The target is a bacterial addiction module antidote protein of the HigA family: MRKRPTRRPTHPGELLREETLPATGLSPSELAERLGVSNRGINDLLHERRSVNPDLAHRLARVFNTTPEFWLRLQHAVDADSVTDSSVLNA

The starting design is a 69-residue minibinder: SIPDPREYYKEAFKLARESAEELGLSPEERIDAAIEAIDDFFAKYPGLSEEIVTALRNLLRARIAAMAQ

Computed backbone of the complex, before any changes:
Amino acid sequence: MRKRPTRRPTHPGELLREETLPATGLSPSELAERLGVSNRGINDLLHERRSVNPDLAHRLARVFNTTPEFWLRLQHAVDADSVTDSSVLNA
Amino acid sequence: SIPDPREYYKEAFKLARESAEELGLSPEERIDAAIEAIDDFFAKYPGLSEEIVTALRNLLRARIAAMAQ
Repeated sequence: MRKRPTRRPTHPGELLREETLPATGLSPSELAERLGVSNRGINDLLHERRSVNPDLAHRLARVFNTTPEFWLRLQHAVDADSVTDSSVLNA
Repeated sequence: SIPDPREYYKEAFKLARESAEELGLSPEERIDAAIEAIDDFFAKYPGLSEEIVTALRNLLRARIAAMAQ
């Protein structure tokens, strides 16, 4: 069963849940420990209930050897998509 | 609109896997083929920012390394 192609940008939590954690073998609790955040905080991120701010982006970049900007750009795209009818993208 | 970074990640990985699965490759050659395919893929998209490409390449290389043990 295949997910339909999405027009929505990938939330950082979706990328972590579907690609990054499986590829690295890290559990959510191991990720929480490496990031220095609570298990609840990680669960909220992985279920897309919290956003990636600059501090979290920096922590993610250190854990996964990426740039902080990568994670922030994922979050920015999600934020921009969620307001497409109301303002900023159209302004 | 510009495709999101996950789509580039998935396509690059697919190409890397296909290159590594070619007949007659040694284990070392499989890794080299996968890495070359990743680099070739991103060369087709010079408009992607260096920050995005660097992140995706590092994630992909870590995945390839994990598969090779």

The site has two parts. Near the binder's N-terminus, D4 and the start of helix 1 meet target T10 and an acidic patch formed by E14, E18 and E19. Binder helix 3 lies along target F64, T66, T67 and F70, with the target's charged E69 and R73 at one end. All structures and outcomes here come from computation, not experiment. Each mutant is built from, and compared with, the best design so far, called the parent sequence.

The first swap is E51D in helix 3, where the glutamate rests against target T67 and E69 and its backbone hydrogen-bonds to T67. With E51D in place, the binder is predicted to outbind the parent sequence, and the swap is kept. D51 still touches both residues and gains a salt bridge to target R73, although the backbone hydrogen bond goes and binder I52 loses contact with target F70. The shorter side chain probably places its negative charge better for the arginine.

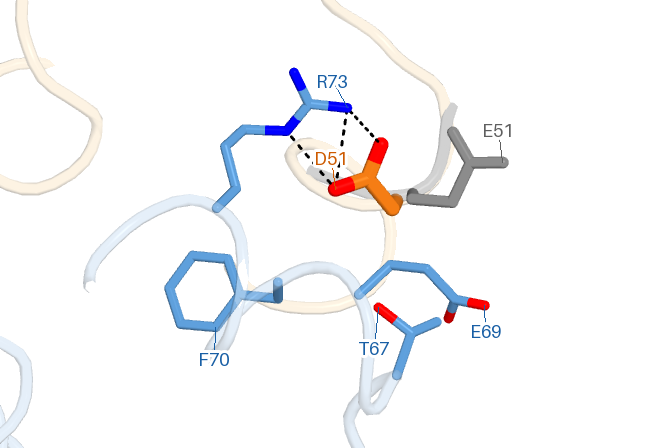
E51D beside target T67, E69, F70 and R73, with the old side chain gray, the new one orange and target residues blue. These views use one predicted model apiece and draw its polar contacts as dashes; the text follows the consensus of the predictions, so the two can differ.

A55M and A66F come together in helix 3. Binder A55 sits against target T66 and F70, while A66 only grazes target A23. Predicted target engagement is greatly reduced, and both swaps are dropped. The mutant cannot be placed reliably on the target. Methionine may crowd the interface, but the pair's effects cannot be separated.

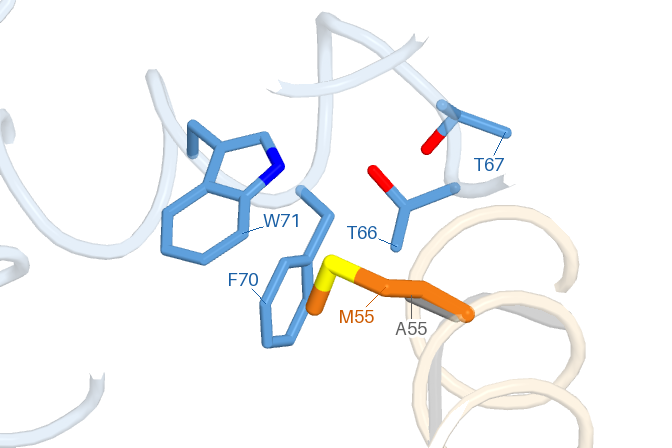
A55M laid onto the parent's pose, with target T66, T67, F70 and W71.

The next mutant pairs D32S in helix 2 with S49P in the loop before helix 3. D32 has no lasting target contact, and S49 only brushes target R73 in this parent. In a word, the prediction is better, and both swaps are carried forward. S32 remains out of contact, while P49 packs against R73. Proline may offer the arginine a compact surface and stiffen the loop, though D32S could also contribute.

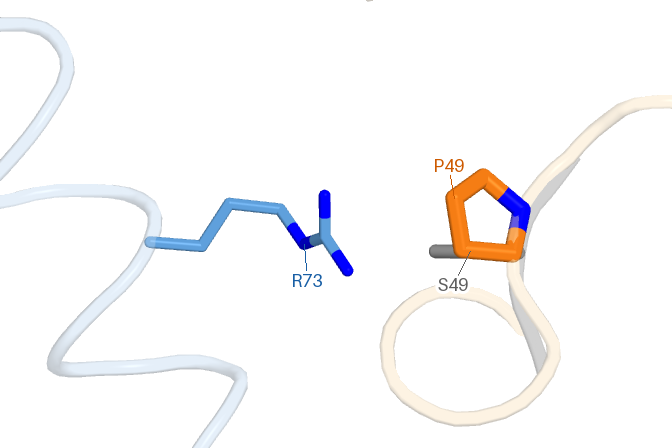
S49P beside target R73.

I2V shortens a residue in the binder's N-terminal loop that makes only glancing contact with target R73. With I2V installed, the binder is expected to be about equivalent, so the parent sequence stays. V2 has no consistent target contact, and binder D51 now lies near the like-charged target E69. The isoleucine's light touch seems to matter little.

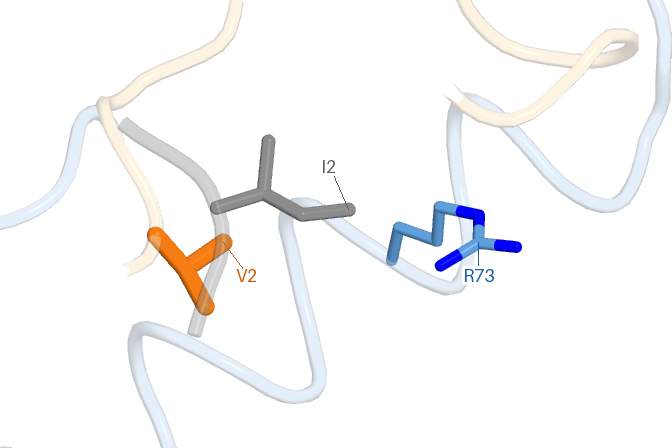
I2V beside target R73.

A55R puts a long, positively charged side chain where alanine meets target T66 and F70. As for binding, it is predicted to be far looser, and alanine stays. No dependable bound arrangement emerges. This swap comes alone, so a change at position 55 is enough to cause the loss, plausibly because arginine has no room there.

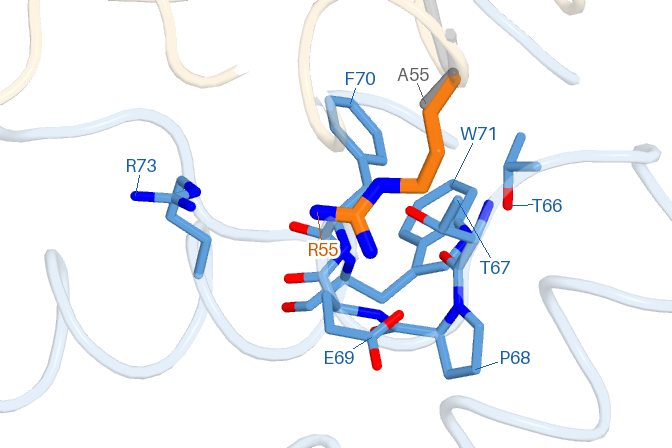
A55R laid onto the parent's pose, with target T66, T67, P68, E69, F70, W71 and R73.

I52Q replaces a helix 3 isoleucine that leans on target R73. With I52Q in place, the modelled binder falls far short of the parent sequence and is set aside. Q52 still leans on R73, so the contacts do not explain the loss. A branched, nonpolar side chain may support this region better than a flexible amide.

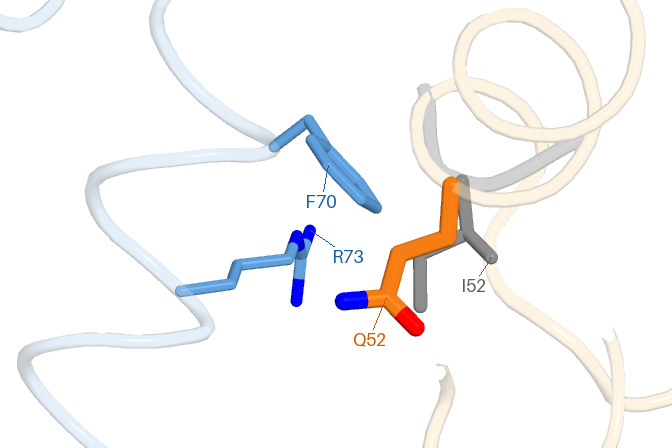
I52Q with target F70 and R73.

P49Y exchanges the loop proline lying against target R73 for an aromatic residue. The computed effect on target engagement is a large reduction, so proline is retained. The mutant has no trustworthy position on the target. Tyrosine may be too bulky for a spot that accommodates serine and proline, and it also gives up proline's restraint on the backbone.

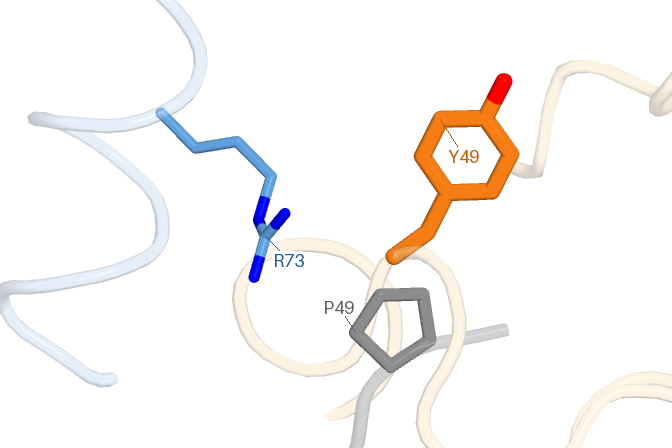
P49Y laid onto the parent's pose, beside target R73.

T54D adds a negative charge to helix 3, where threonine just reaches target T67. The prediction can be summed up as much worse, and the swap is discarded. D54 makes no stable target contact, and binder D51 loses its packing against target E69. Another carboxylate near those acidic residues may unsettle the local geometry.

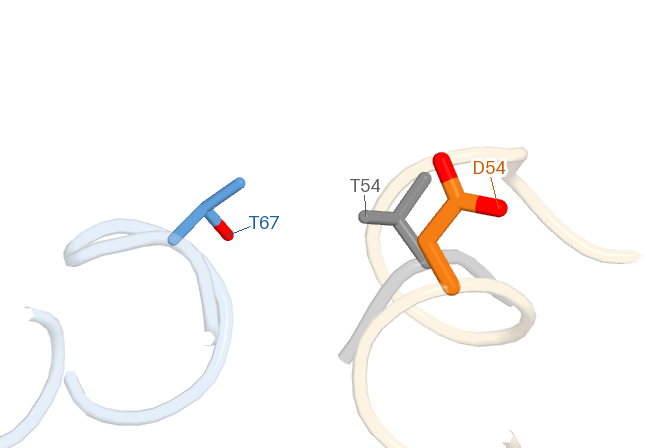
T54D beside target T67.

K14R changes a residue in binder helix 1 that has no regular contact with the target. With K14R installed, predicted binding is about the same, and the parent sequence is unchanged. Arginine finds no steady partner either, as seems reasonable for a swap that preserves charge outside the interface.

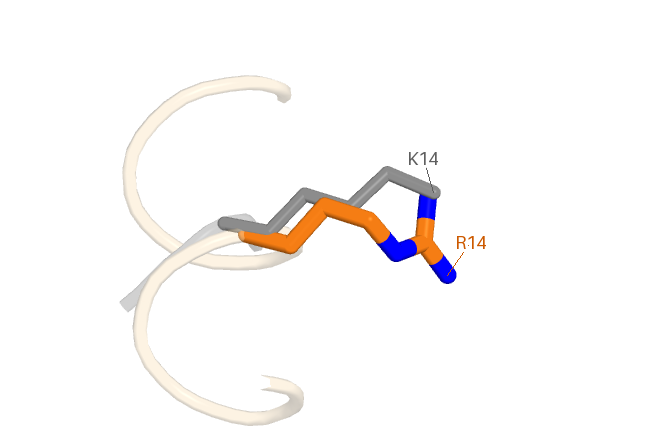
K14R on the binder, with no target residue close enough to be drawn.

P3V and R6N are made together. Binder P3, in the opening loop, has no persistent target contact. Binder R6, in helix 1, lies against target T10, L15, E18 and E19 and forms salt bridges with E14 and E19. This pair is predicted to bind far more loosely, and neither swap is kept. The bound arrangement becomes uncertain. Losing arginine's reach and charge is the likelier cause, but removing the proline may matter too.

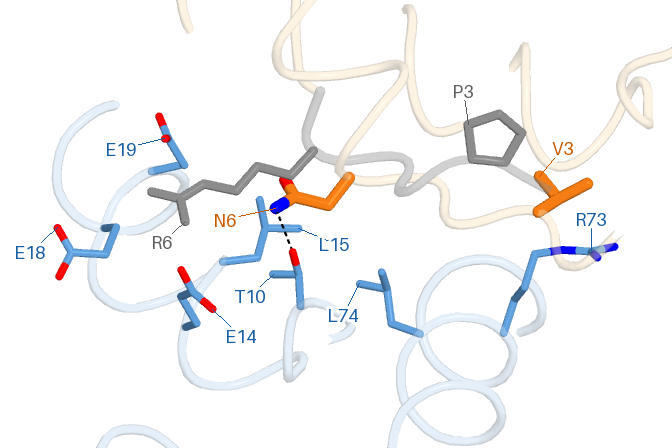
R6N and P3V with target T10, E14, L15, E18, E19, R73 and L74.

D51W replaces the aspartate that touches target T67 and E69 and pairs with target R73. With D51W in place, the binder is predicted to underperform the parent sequence by a wide margin, so aspartate remains. There is no reliable complex from which to read new contacts. Tryptophan cannot form a salt bridge, and its rings may fit poorly where either acidic residue could sit.

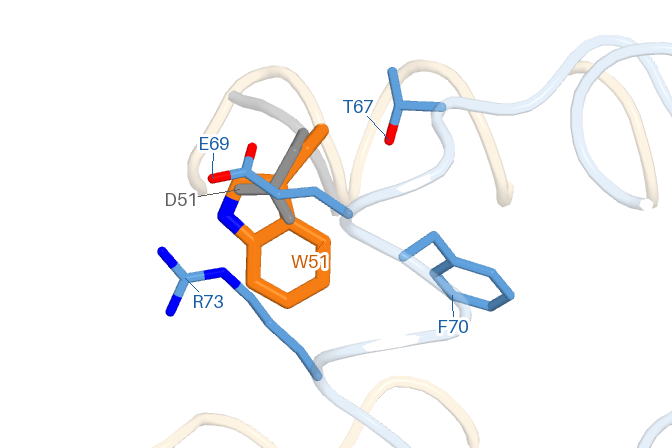
D51W with target T67, E69, F70 and R73.

A55S adds a hydroxyl to the alanine facing target T66 and F70. Predicted target engagement is greatly improved, and this mutant becomes the parent sequence. S55 preserves the packing and hydrogen-bonds to both the backbone and the side chain of target T67. Serine appears small enough to fit where methionine and arginine may not, while reaching polar partners that alanine cannot use.

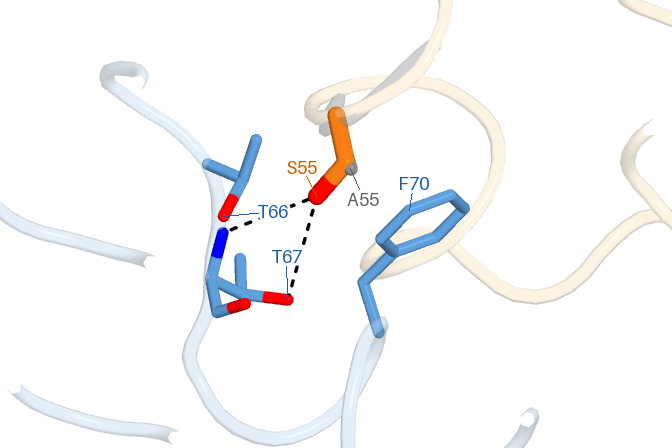
A55S with target T66, T67 and F70.

S55L puts leucine in place of that serine, which packs against target T66 and F70 and hydrogen-bonds to T67. The computed verdict is far worse, and serine is kept. The mutant finds no convincing placement on the target. Leucine lacks the hydroxyl and adds bulk, which supports the idea that space here is tight even for a hydrophobic side chain beside F70.

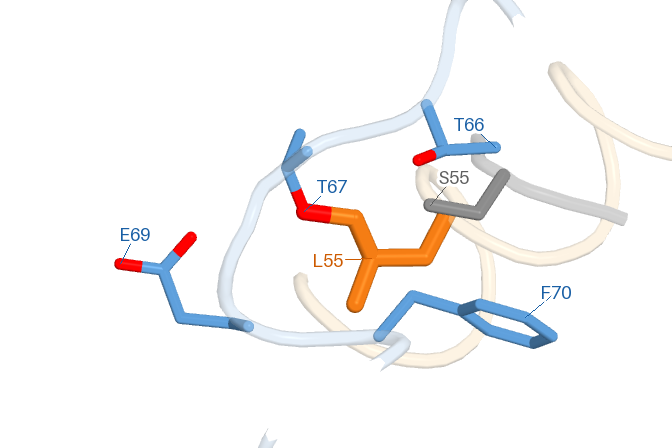
S55L with target T66, T67, E69 and F70.

D4N turns a carboxylate into an amide in the binder's opening loop. D4 nestles against target T10 and hydrogen-bonds to its backbone and side chain. With D4N installed, the binder is expected to be far inferior, so D4 stays. N4 keeps only the side-chain hydrogen bond. Both carboxylate oxygens can accept hydrogen bonds, whereas asparagine replaces one with a donor, which probably suits the backbone NH of T10 less well.

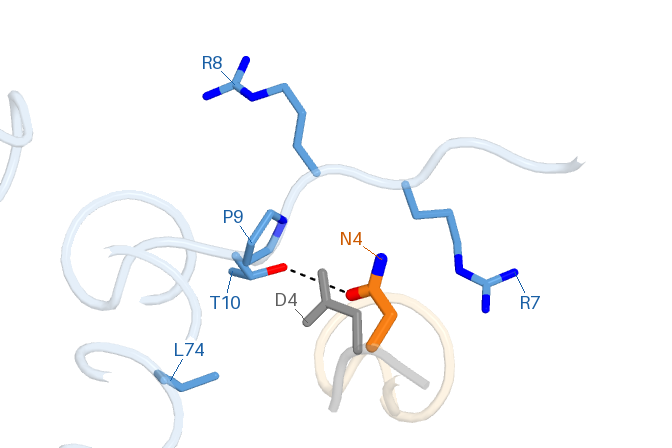
D4N with target R7, R8, P9, T10 and L74.

Y9F removes the hydroxyl from a helix 1 tyrosine that rests on target E19. Binding is predicted to be much looser, and the swap is dropped. F9 still touches E19, but binder R6 shifts its packing from target E19 to E14, and binder L59 loses target F64. The hydroxyl may help hold the surrounding interface in position, although it makes no evident hydrogen bond to the target.

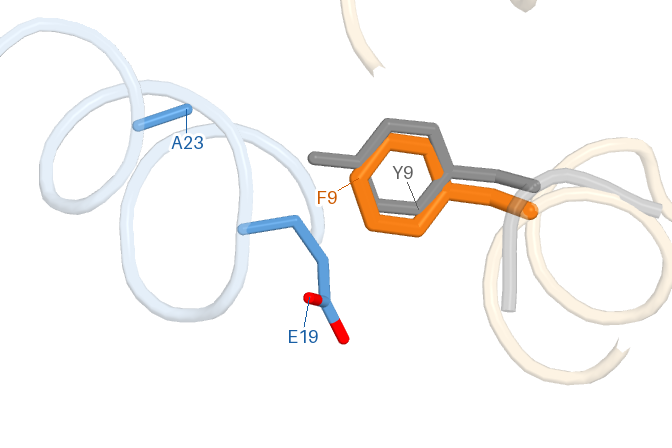
Y9F with target E19 and A23.

L56M changes a helix 3 leucine that sits against target F70. With L56M in place, the modelled binder greatly underperforms the parent sequence, which is retained. M56 still meets F70, yet binder D4 loses packing with target T10, as does binder R6 with target E18. Methionine's different shape may alter how the whole binder sits.

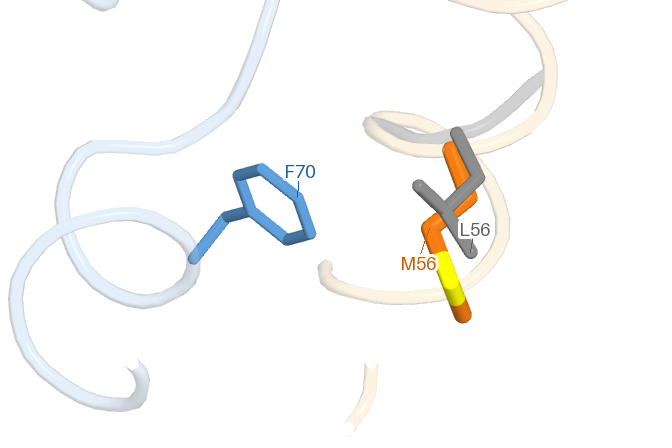
L56M beside target F70.

R6E reverses the charge of the binder arginine that bridges to target E14 and E19 and packs along T10, L15, E18 and E19. The predicted effect is a steep fall in target engagement, and arginine stays. E6 touches and hydrogen-bonds to T10, but its negative charge lies close to E14 and E19. Repulsion probably replaces attraction, and the earlier mutant containing R6N also fits a need for positive charge here.

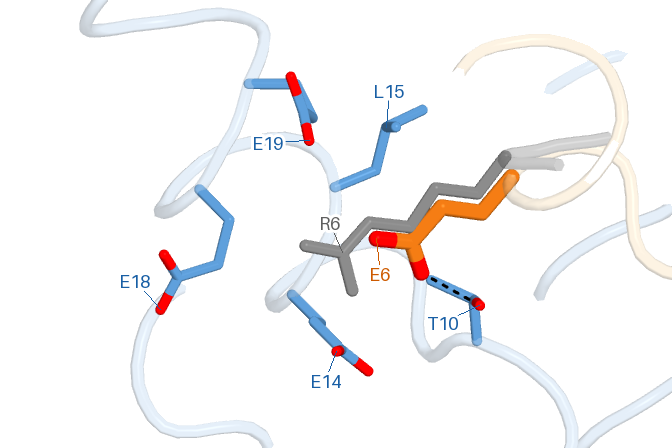
R6E with target T10, E14, L15, E18 and E19.

The best design carries D32S, S49P, E51D and A55S, has a confidently modelled interface, and is predicted to bind far better than the starting design: SIPDPREYYKEAFKLARESAEELGLSPEERISAAIEAIDDFFAKYPGLPEDIVTSLRNLLRARIAAMAQ

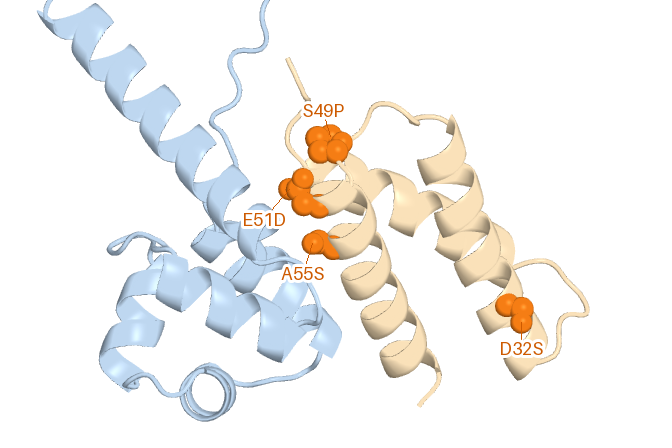
The whole final complex, with the target pale blue, the binder pale orange and side chains that differ from the start as orange spheres.

Against this target, the predictions favor a binder that engages both parts of the site. Near the binder's N-terminus, they favor aspartate at 4 to hydrogen-bond with target T10, arginine at 6 to pair with target E14 and E19, and tyrosine at 9 against E19. Around target R73, they favor a short acidic side chain at 51, nonpolar isoleucine at 52 and probably proline at 49, whose gain comes together with D32S. Further along helix 3, they prefer a small hydrogen-bonding serine at 55 for target T67 and leucine at 56 for target F70. Binder P5, N58, L59 and R63 complete the interface, but their alternatives are untested.

The predictions disfavor bulky side chains at 55, large aromatics at 49 or 51, and negative charge at 6 or 54. They also argue for caution with seemingly conservative swaps at the interface, since D4N, Y9F and L56M each keep a local contact yet lose much predicted binding.